Researcher: The target is a GCN5-related N-acetyltransferase from Porphyromonas: MASNSPDSSSSTPFVSLVRMTRCDLCNEMHQSHLPTLRQLYEEAFPHSERRPWSDLEQLIGEQGAYHFFILEHPELGVVGFVTLWHFDDFYYGEHFAILPQLRNHRLGEQTLHTIKEYIGHEPIYFEVEPETLSEIAGRRINYYERNGFQVVKRDYLQPPYHREEQGVPLYIMSSEMGERDFIERVCQTLVDRVYPHF

The starting minibinder is: GDEEELERLKEEVPRDYFALRDAGSSFAEVFQFFQDKIGSEETDYKLKVKERAWDFTLKVLQKERNIENGLSPDAGAGRSKFGQDL

Structure prediction before any mutation:
């Protein structure tokens, strides 16, 4: 069934996910965006909260659980990126950033909506700073709660991305209140598969 | 009651932290110790006390981690990896 209704005037433009693949790392169509996305990655996240860009490219090249999505908007072009890990029965949201010059366009909520449509019925989990740390962390948790997520674990220690750094006490949030054993398996999967082992 | 337990923790958590650190425990081992002690799977009727006890413990751990890294005790009002600047 094909729809004829979008004569370009029938719907509001919306953020979409464009998955970057191994071929796309060498493809000129996506290569023109790579410097911008790398800069966003390196500026949006402190060194301790990210792997080196070369390791990120290796994950894309392996075409395993790691998914790098370019965020595109029909009118604004490339607006940011989101990275998800798709494990057997859940997703993990690792990094998500909007270009700073575009943050006044409510693209965050659009992106969360598009992610939920993409992942379908599977739950998504992500790490957040505990609200005990700052008012900003608390407001961020409230934002996610208004968007259908909830804190499901408060005693999680994120492993470090770099040798000789310490783990980071964080909360886990999710799109569903899963069972305790499932949440523990999720956390163990993150520790085992997402972070380096020194 | 709950307030007495929380007042007791104000002395015990820093004491236990420094004892473990001075004995050579890593930050991860210290975190595990408190997870086992305070973050255990209690029943529903103790859930609120456990959350408050854990929140206090987490504040101590975050503060001491910051100080040991040469940061202000309040440091780490930082960025979230997922959902930067929403």
């Amino acid at each position: 069934m094909a729809s004829n209704s979008p004569d370009s005037s029938s719907s509001t433009p919306f953020v979409s996910l464009v998955r970057m693949t191994r071929c796309d790392l060498c493809n000129e169509m996506h290569q023109s965006h790579l410097p911008t996305l790398r800069q966003l990655y390196e500026e949006a996240f402190p060194h301790s909260e990210r792997r080196p860009w070369s390791d990120l490219e290796q994950l894309i090249g392996e075409q395993g659980a790691y998914h790098f999505f370019i965020l595109e908007h029909p009118e604004l072009g490339v607006v940011g990126f989101v990275t998800l890990w798709h494990f057997d029965d859940f997703y993990y949201g690792e990094h998500f950033a909007i270009l700073p010059q575009l943050r006044n366009h409510r693209l965050g909520e659009q992106t969360l909506h598009t992610i939920k449509e993409y992942i379908g019925h599977e739950p998504i989990y992500f790490e957040v700073e505990p609200e005990t740390l700052s008012e900003i962390a608390g407001r961020r948790i409230n934002y996610y709660e208004r968007n259908g997520f909830q804190v499901v674990k408060r005693d999680y220690l994120q492993p470090p991305y770099h040798r000789e750094e310490q783990g980071v006490p964080l909360y886990i949030m999710s799109s569903e209140m899963g069972e305790r054993d499932f949440i523990e398996r999720v956390c163990q999967t993150l520790v085992d598969r997402v972070y380096p082992h020194f | 009651g709950d307030e007495e337990e929380l007042e007791r923790l104000k002395e015990e958590v820093p004491r236990d932290y420094f004892a473990l650190r001075d004995a050579g425990s890593s930050f991860a081992e210290v975190f595990q110790f408190f997870q086992d002690k305070i973050g255990s799977e209690e029943t529903d009727y103790k859930l609120k006390v456990k959350e408050r006890a854990w929140d206090f413990t987490l504040k101590v751990l975050q503060k001491e981690r910051n100080i040991e890294n040469g940061l202000s005790p309040d440091a780490g009002a930082g960025r979230s990896k997922f959902g930067q600047d929403l």

Modeller: All structures and binding effects here are inferred by computation, not measured.

Researcher: Binder Phe31 rests against target Asp155, Tyr156, Leu157 and Pro169, and binder Gln35 hydrogen-bonds to that aspartate. Would phenylalanine 31 to tryptophan, with glutamine 35 to tyrosine, tighten or loosen the grip?

Modeller: Loosen it greatly, the predictions say. Tyr35 still bonds to target Asp155, but not to its backbone, and Trp31 loses target Tyr156. Binder Trp54 also leaves target Arg154. The larger rings may crowd this patch, though neither can be blamed alone.

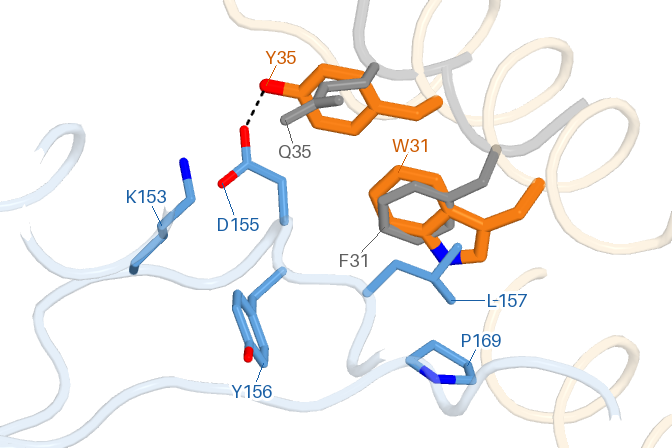
Phenylalanine 31 to tryptophan and glutamine 35 to tyrosine, old side chains gray and new orange, with target Asp155, Tyr156, Leu157 and Pro169 in blue. Dashes in these pictures mark polar contacts in a single prediction; the text counts only contacts that most of the models share.

Researcher: Binder Arg65 hydrogen-bonds to the backbone of target Gln166 and Gly167. Is arginine 65 to tyrosine worth pursuing?

Modeller: No, it's predicted to bind worse. Tyrosine touches Gln166 but makes neither bond, probably lacking arginine's reach and multiple donors.

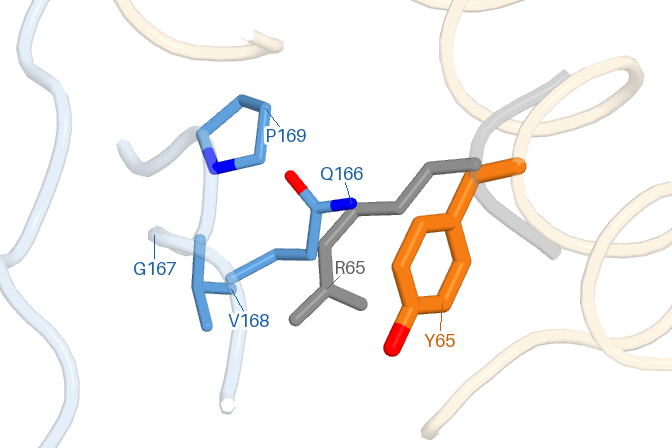
Arginine 65 to tyrosine, beside target Gln166 and Gly167.

Researcher: Binder Asp85 forms a salt bridge with target Arg103. Does aspartate 85 to asparagine, with glutamine 35 to lysine beside target Asp155, push affinity up or down?

Modeller: Up, as modelled, so this becomes the baseline. Asn85 hydrogen-bonds to target Arg103 and the Ile98 backbone, which also pairs with binder Gln84. Lys35 touches Asp155 without glutamine's bonds. A better-seated binder tail may explain the gain, but the edits come together.

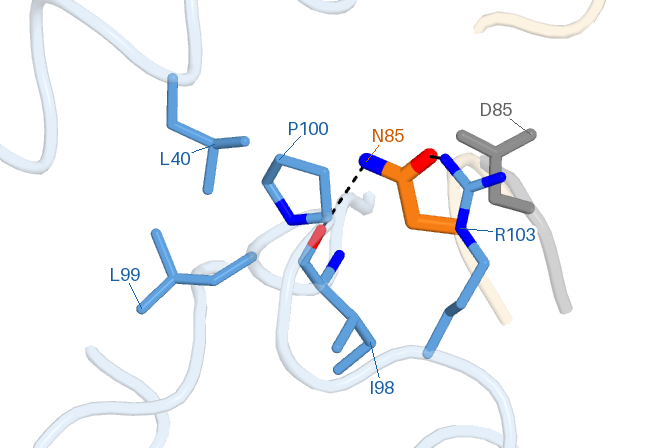
Aspartate 85 to asparagine, near target Ile98, Pro100 and Arg103.

Researcher: Binder Trp54 lies against target Arg154 and Asp155, bonding to the arginine's backbone. Up, down, or flat: binding after tryptophan 54 to glutamate?

Modeller: Far down, by prediction. Glutamate finds no lasting contact, the binder shifts, and its Phe27 loses its partners. The indole ring seems to hold the helices in place on the target.

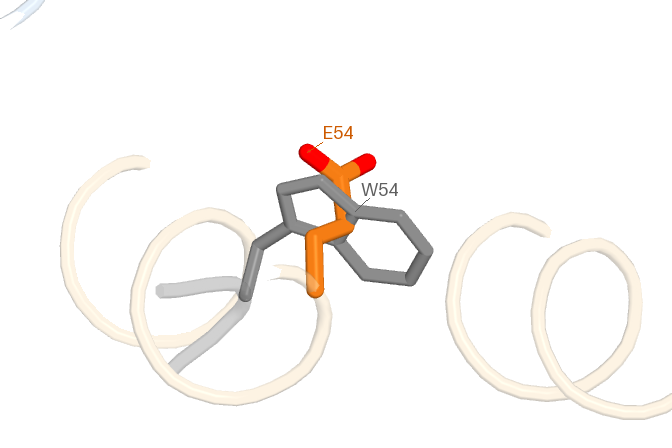
Tryptophan 54 to glutamate, with the old binder laid onto the new pose and no target residue close enough to draw.

Researcher: Binder Phe82 fills a pocket including target Val82, Leu84, Phe96 and Phe126. Would phenylalanine 82 to isoleucine tighten or loosen the grip?

Modeller: Loosen it, in the model. Of those four, only Phe126 stays in contact, and binder Gly83 and Gln84 lose their backbone bonds to target Phe96. Branching so near the backbone may disturb that pairing.

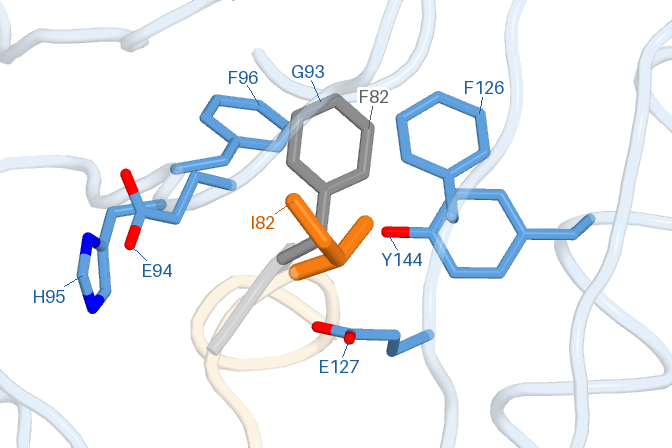
Phenylalanine 82 to isoleucine, among target His95, Phe96, Phe126 and Tyr144.

Researcher: Binder Lys81 has a salt bridge to target Glu127 and hydrogen bonds to Tyr92, Gln158, Tyr161 and Tyr195. Is lysine 81 to glutamine worth pursuing?

Modeller: Not for binding, which is predicted to be about unchanged. Glutamine keeps the bonds to target Gln158, Tyr161 and the Phe96 backbone and adds one to the Glu94 backbone, perhaps offsetting the lost bridge. The baseline stays.

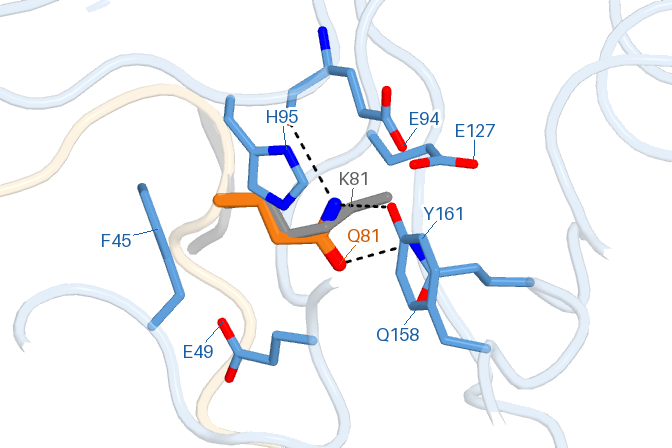
Lysine 81 to glutamine, among target Glu94, Glu127, Gln158 and Tyr161.

Researcher: This round pairs tryptophan 54 to arginine, at target Arg154, with alanine 77 to histidine, where alanine grazes target Glu129, Leu133 and Ser134. Do you expect affinity to rise or fall?

Modeller: I expect a steep fall. Both new residues only brush the target, and the bond to the Arg154 backbone goes. Setting arginine beside arginine may be unfavorable, though this round alone can't separate the edits.

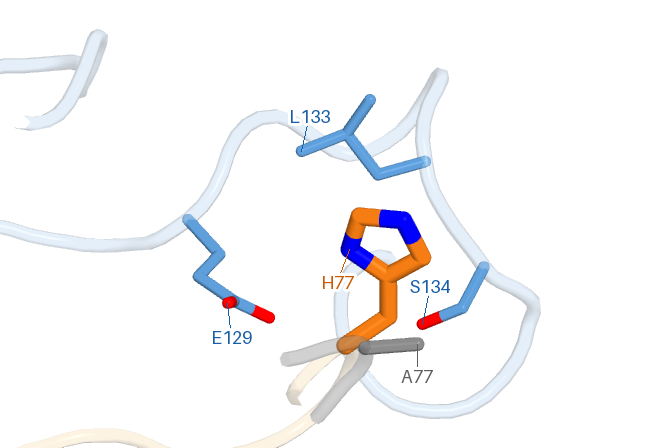
Alanine 77 to histidine, near target Glu129, Leu133 and Ser134.

Researcher: Up, down, or flat: binding after tryptophan 54 to isoleucine, replacing the ring against target Arg154 and Asp155?

Modeller: Far down, as computed. Isoleucine touches Arg154 but has no side-chain donor for its backbone, and it misses Asp155. Being hydrophobic apparently isn't enough here.

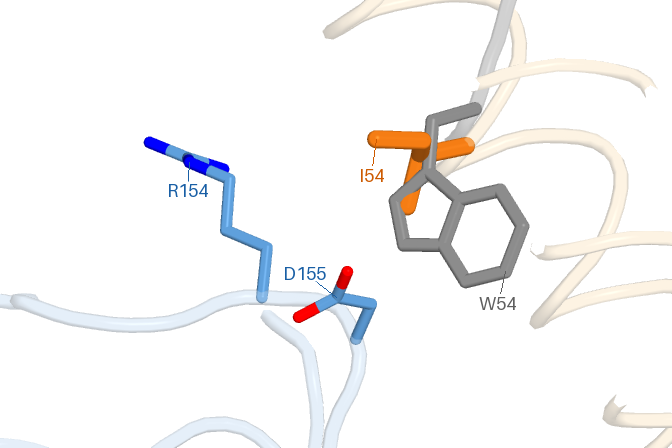
Tryptophan 54 to isoleucine, beside target Arg154 and Asp155.

Researcher: Back in the pocket by target Phe96, would phenylalanine 82 to methionine tighten or loosen the grip?

Modeller: Neither, the prediction suggests. Like isoleucine, methionine loses target Val82 and Leu84, but it keeps Phe96, and the neighboring backbone bonds survive. Its flexible, unbranched chain probably accommodates that pairing.

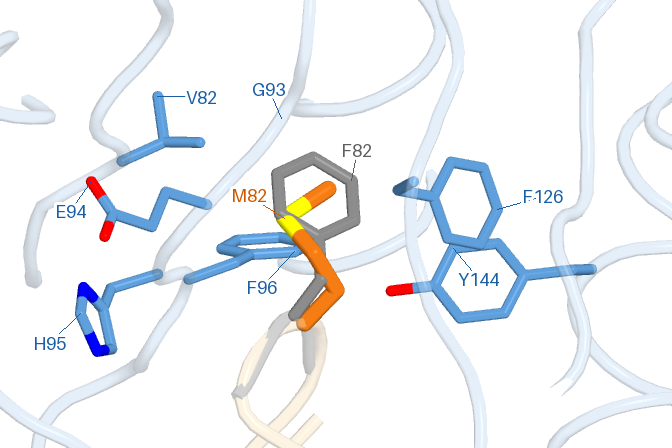
Phenylalanine 82 to methionine, among target Val82, Phe96 and Phe126.

Researcher: Binder Ala77 only skims target Leu133 and its surroundings. Is alanine 77 to histidine worth pursuing alone?

Modeller: Not for binding; the prediction hardly moves, although histidine now leans on Leu133. That points to binder Arg54 as the cause of the earlier pair's loss.

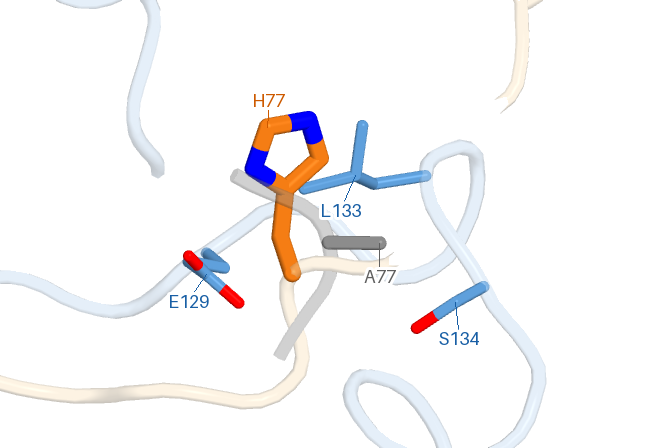
Alanine 77 to histidine alone, near target Glu129, Leu133 and Ser134.

Researcher: Binder Lys35 touches target Asp155 near the like-charged Lys153, and binder Ser80 hydrogen-bonds to target Arg140. Which way does lysine 35 to alanine, with serine 80 to asparagine, push affinity?

Modeller: Neither way, as modelled. Ala35 scarcely reaches the target, while Asn80 trades the Arg140 bond for one to the target's Glu129 backbone. Both positions may be tolerant, or the effects may cancel.

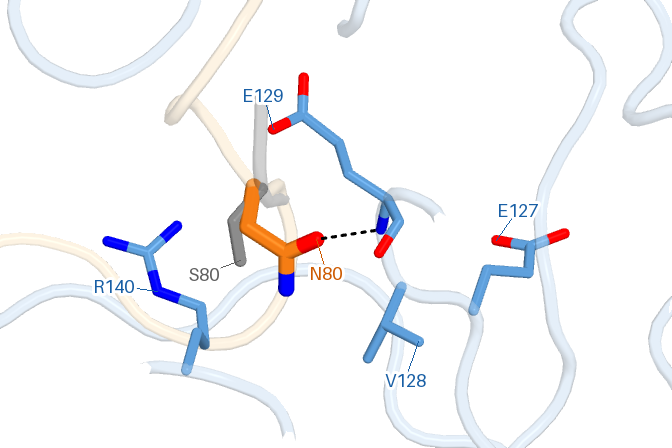
Serine 80 to asparagine, beside target Val128, Glu129 and Arg140.

Researcher: Binder Asn69 hydrogen-bonds to target Gln166. Up, down, or flat after asparagine 69 to isoleucine?

Modeller: Predicted binding is about flat. Isoleucine makes no stable contact, so that bond probably contributes little.

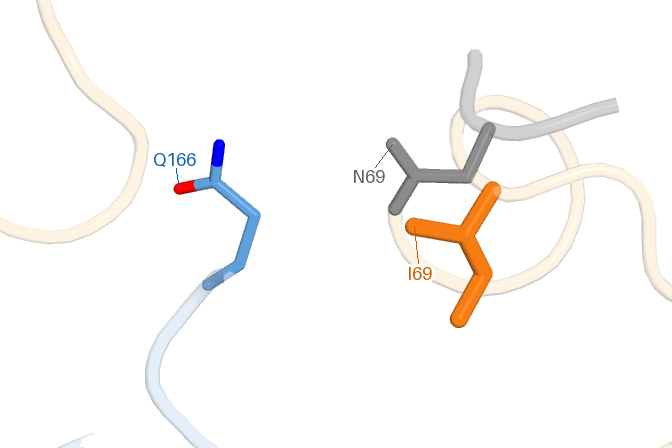
Asparagine 69 to isoleucine, near target Gln166.

Researcher: Binder Phe34 has no consistent contact with the target. Would phenylalanine 34 to leucine tighten or loosen the grip?

Modeller: Tighten it, by prediction, and Leu34 joins the baseline. It doesn't engage the target either. Elsewhere, binder Arg79 swaps a salt bridge with target Glu49 for a bond to the Ala44 backbone, but the contacts don't clearly explain the gain.

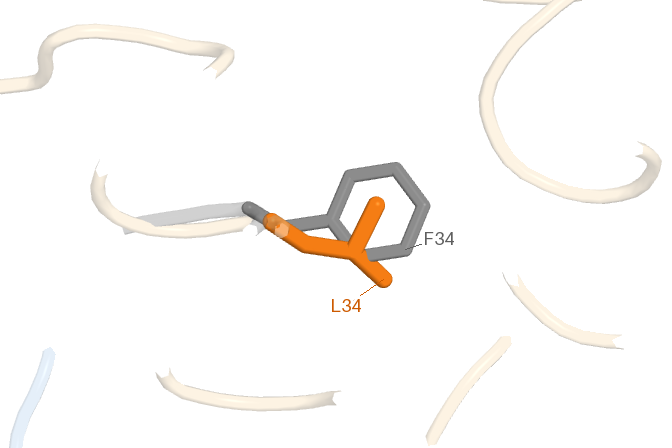
Phenylalanine 34 to leucine, with no target residue close enough to draw.

Researcher: The backbone of binder Gly78 hydrogen-bonds to target Glu129, Ser134 and Arg140. Is glycine 78 to arginine worth pursuing?

Modeller: Not for binding; it's computed to be much the same. Only the Glu129 bond remains, suggesting the others are dispensable.

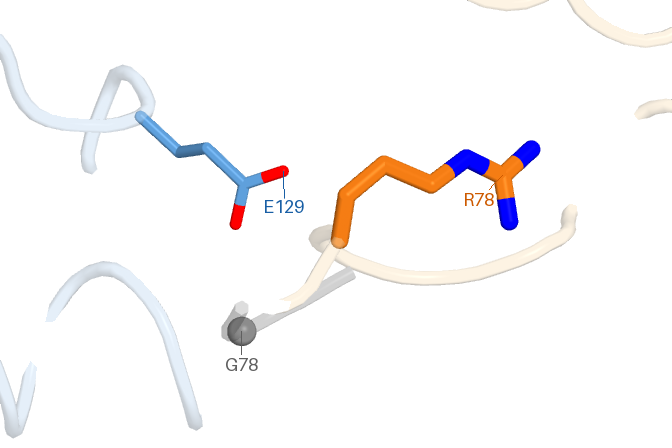
Glycine 78 to arginine near target Glu129, with the old binder laid onto the new pose.

Researcher: Binder Phe27 covers target Leu157, Gln166 and Pro169, while binder Asn85 bonds to the target's Ile98 backbone. What's your view of affinity after phenylalanine 27 to isoleucine with asparagine 85 to tryptophan?

Modeller: It's predicted to drop sharply. Ile27 keeps only Gln166. Trp85 reaches target Leu40, Glu43 and Ala44 but gives up the Ile98 bond. Either loss could be responsible.

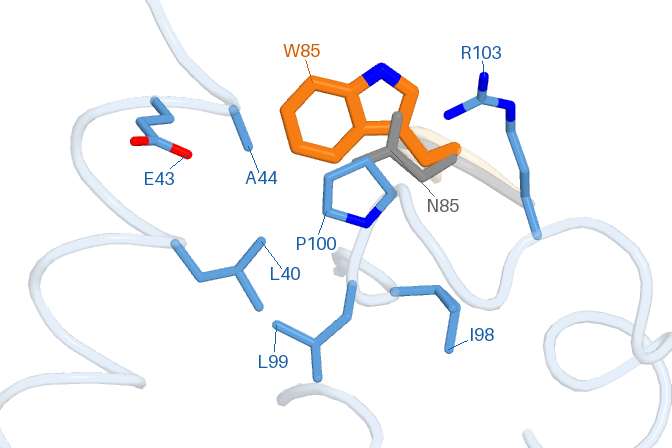
Asparagine 85 to tryptophan, among target Leu40, Glu43, Ala44 and Ile98.

Researcher: Binder Arg79 bonds to target Ala44 and Glu129 and touches Pro46. Up, down, or flat after arginine 79 to lysine?

Modeller: Essentially flat, in the model. Lysine makes only glancing contact, so arginine's interactions appear to add little.

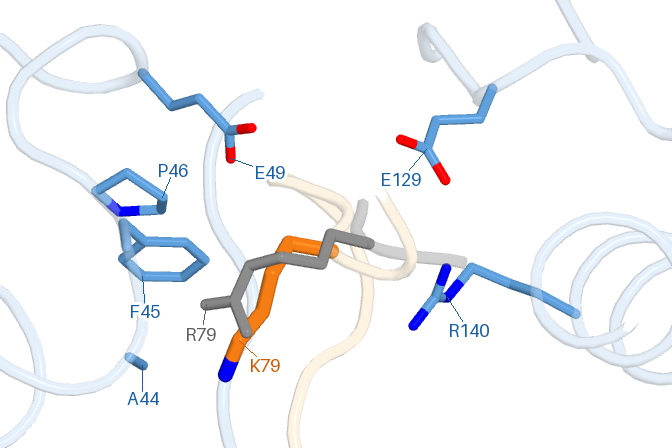
Arginine 79 to lysine, near target Ala44, Pro46 and Glu129.

Researcher: Binder Leu61 sits against target Pro169. Would leucine 61 to glutamate tighten or loosen the grip?

Modeller: Loosen it considerably, as computed. Glutamate still meets Pro169, but binder Trp54 stops resting on target Arg154, and binder Arg65 loses its bond to target Gln166. Stripping water from a charge beside a nonpolar ring is probably costly.

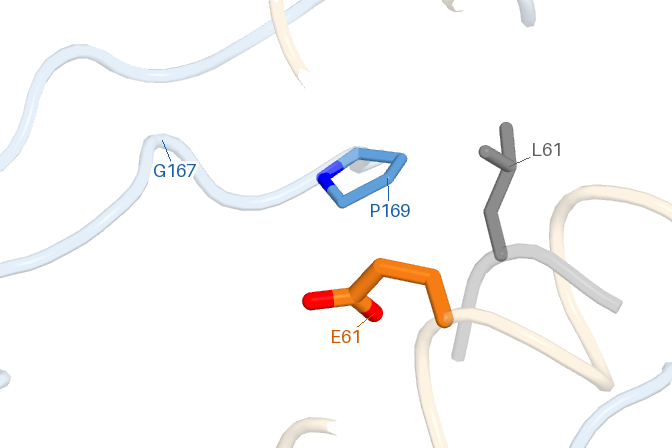
Leucine 61 to glutamate, beside target Gly167 and Pro169.

Researcher: Gly39, in the binder's second helix, has no regular partner on the target. Is glycine 39 to leucine worth pursuing?

Modeller: Yes, it's predicted to bind better and becomes the baseline. Leucine reaches target Asp155, and binder Lys59 gains contact with target Leu133. The added surface may help, as may leucine's greater preference for helices.

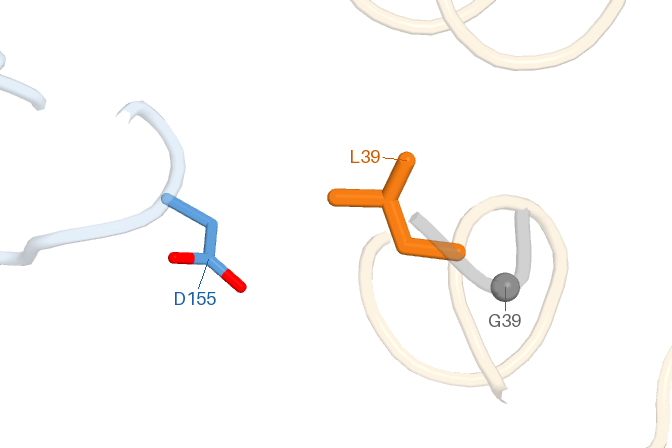
Glycine 39 to leucine, beside target Asp155.

Researcher: Which design ranks best overall?

Modeller: The one carrying phenylalanine 34 to leucine, glutamine 35 to lysine, glycine 39 to leucine and aspartate 85 to asparagine. Its interface is modelled with confidence, and it's predicted to bind far better than the start: GDEEELERLKEEVPRDYFALRDAGSSFAEVFQFLKDKILSEETDYKLKVKERAWDFTLKVLQKERNIENGLSPDAGAGRSKFGQNL

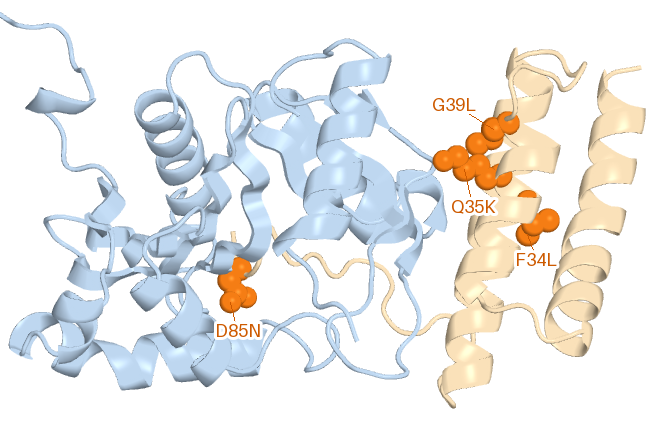
The final complex, target pale blue and binder pale orange, with side chains that differ from the start as orange spheres.

Researcher: What does this target want from a binder?

Modeller: The predictions favor two gripping regions. In one, the binder's helices cover target Arg154 to Leu157 and Gln166 to Pro169. They do best with tryptophan at 54 for its broad ring and hydrogen bond, nonpolar leucine at 61, and arginine at 65 to reach the target backbone. Leucine is favored at 34 and 39. Binder Phe27 and Phe31 look worth keeping, though each is changed only in a pair.

In the other, the binder's tail pairs with the backbone of target Phe96 and Ile98. It suits lysine or glutamine at 81, phenylalanine or methionine at 82, and probably asparagine at 85, whose gain comes alongside Lys35. Binder positions 69 and 77 to 80 tolerate the edits tried, without benefit.

The predictions argue against replacing binder Trp54, and against glutamate at 61, tyrosine at 65, isoleucine at 82, or larger rings at 31 and 35 together.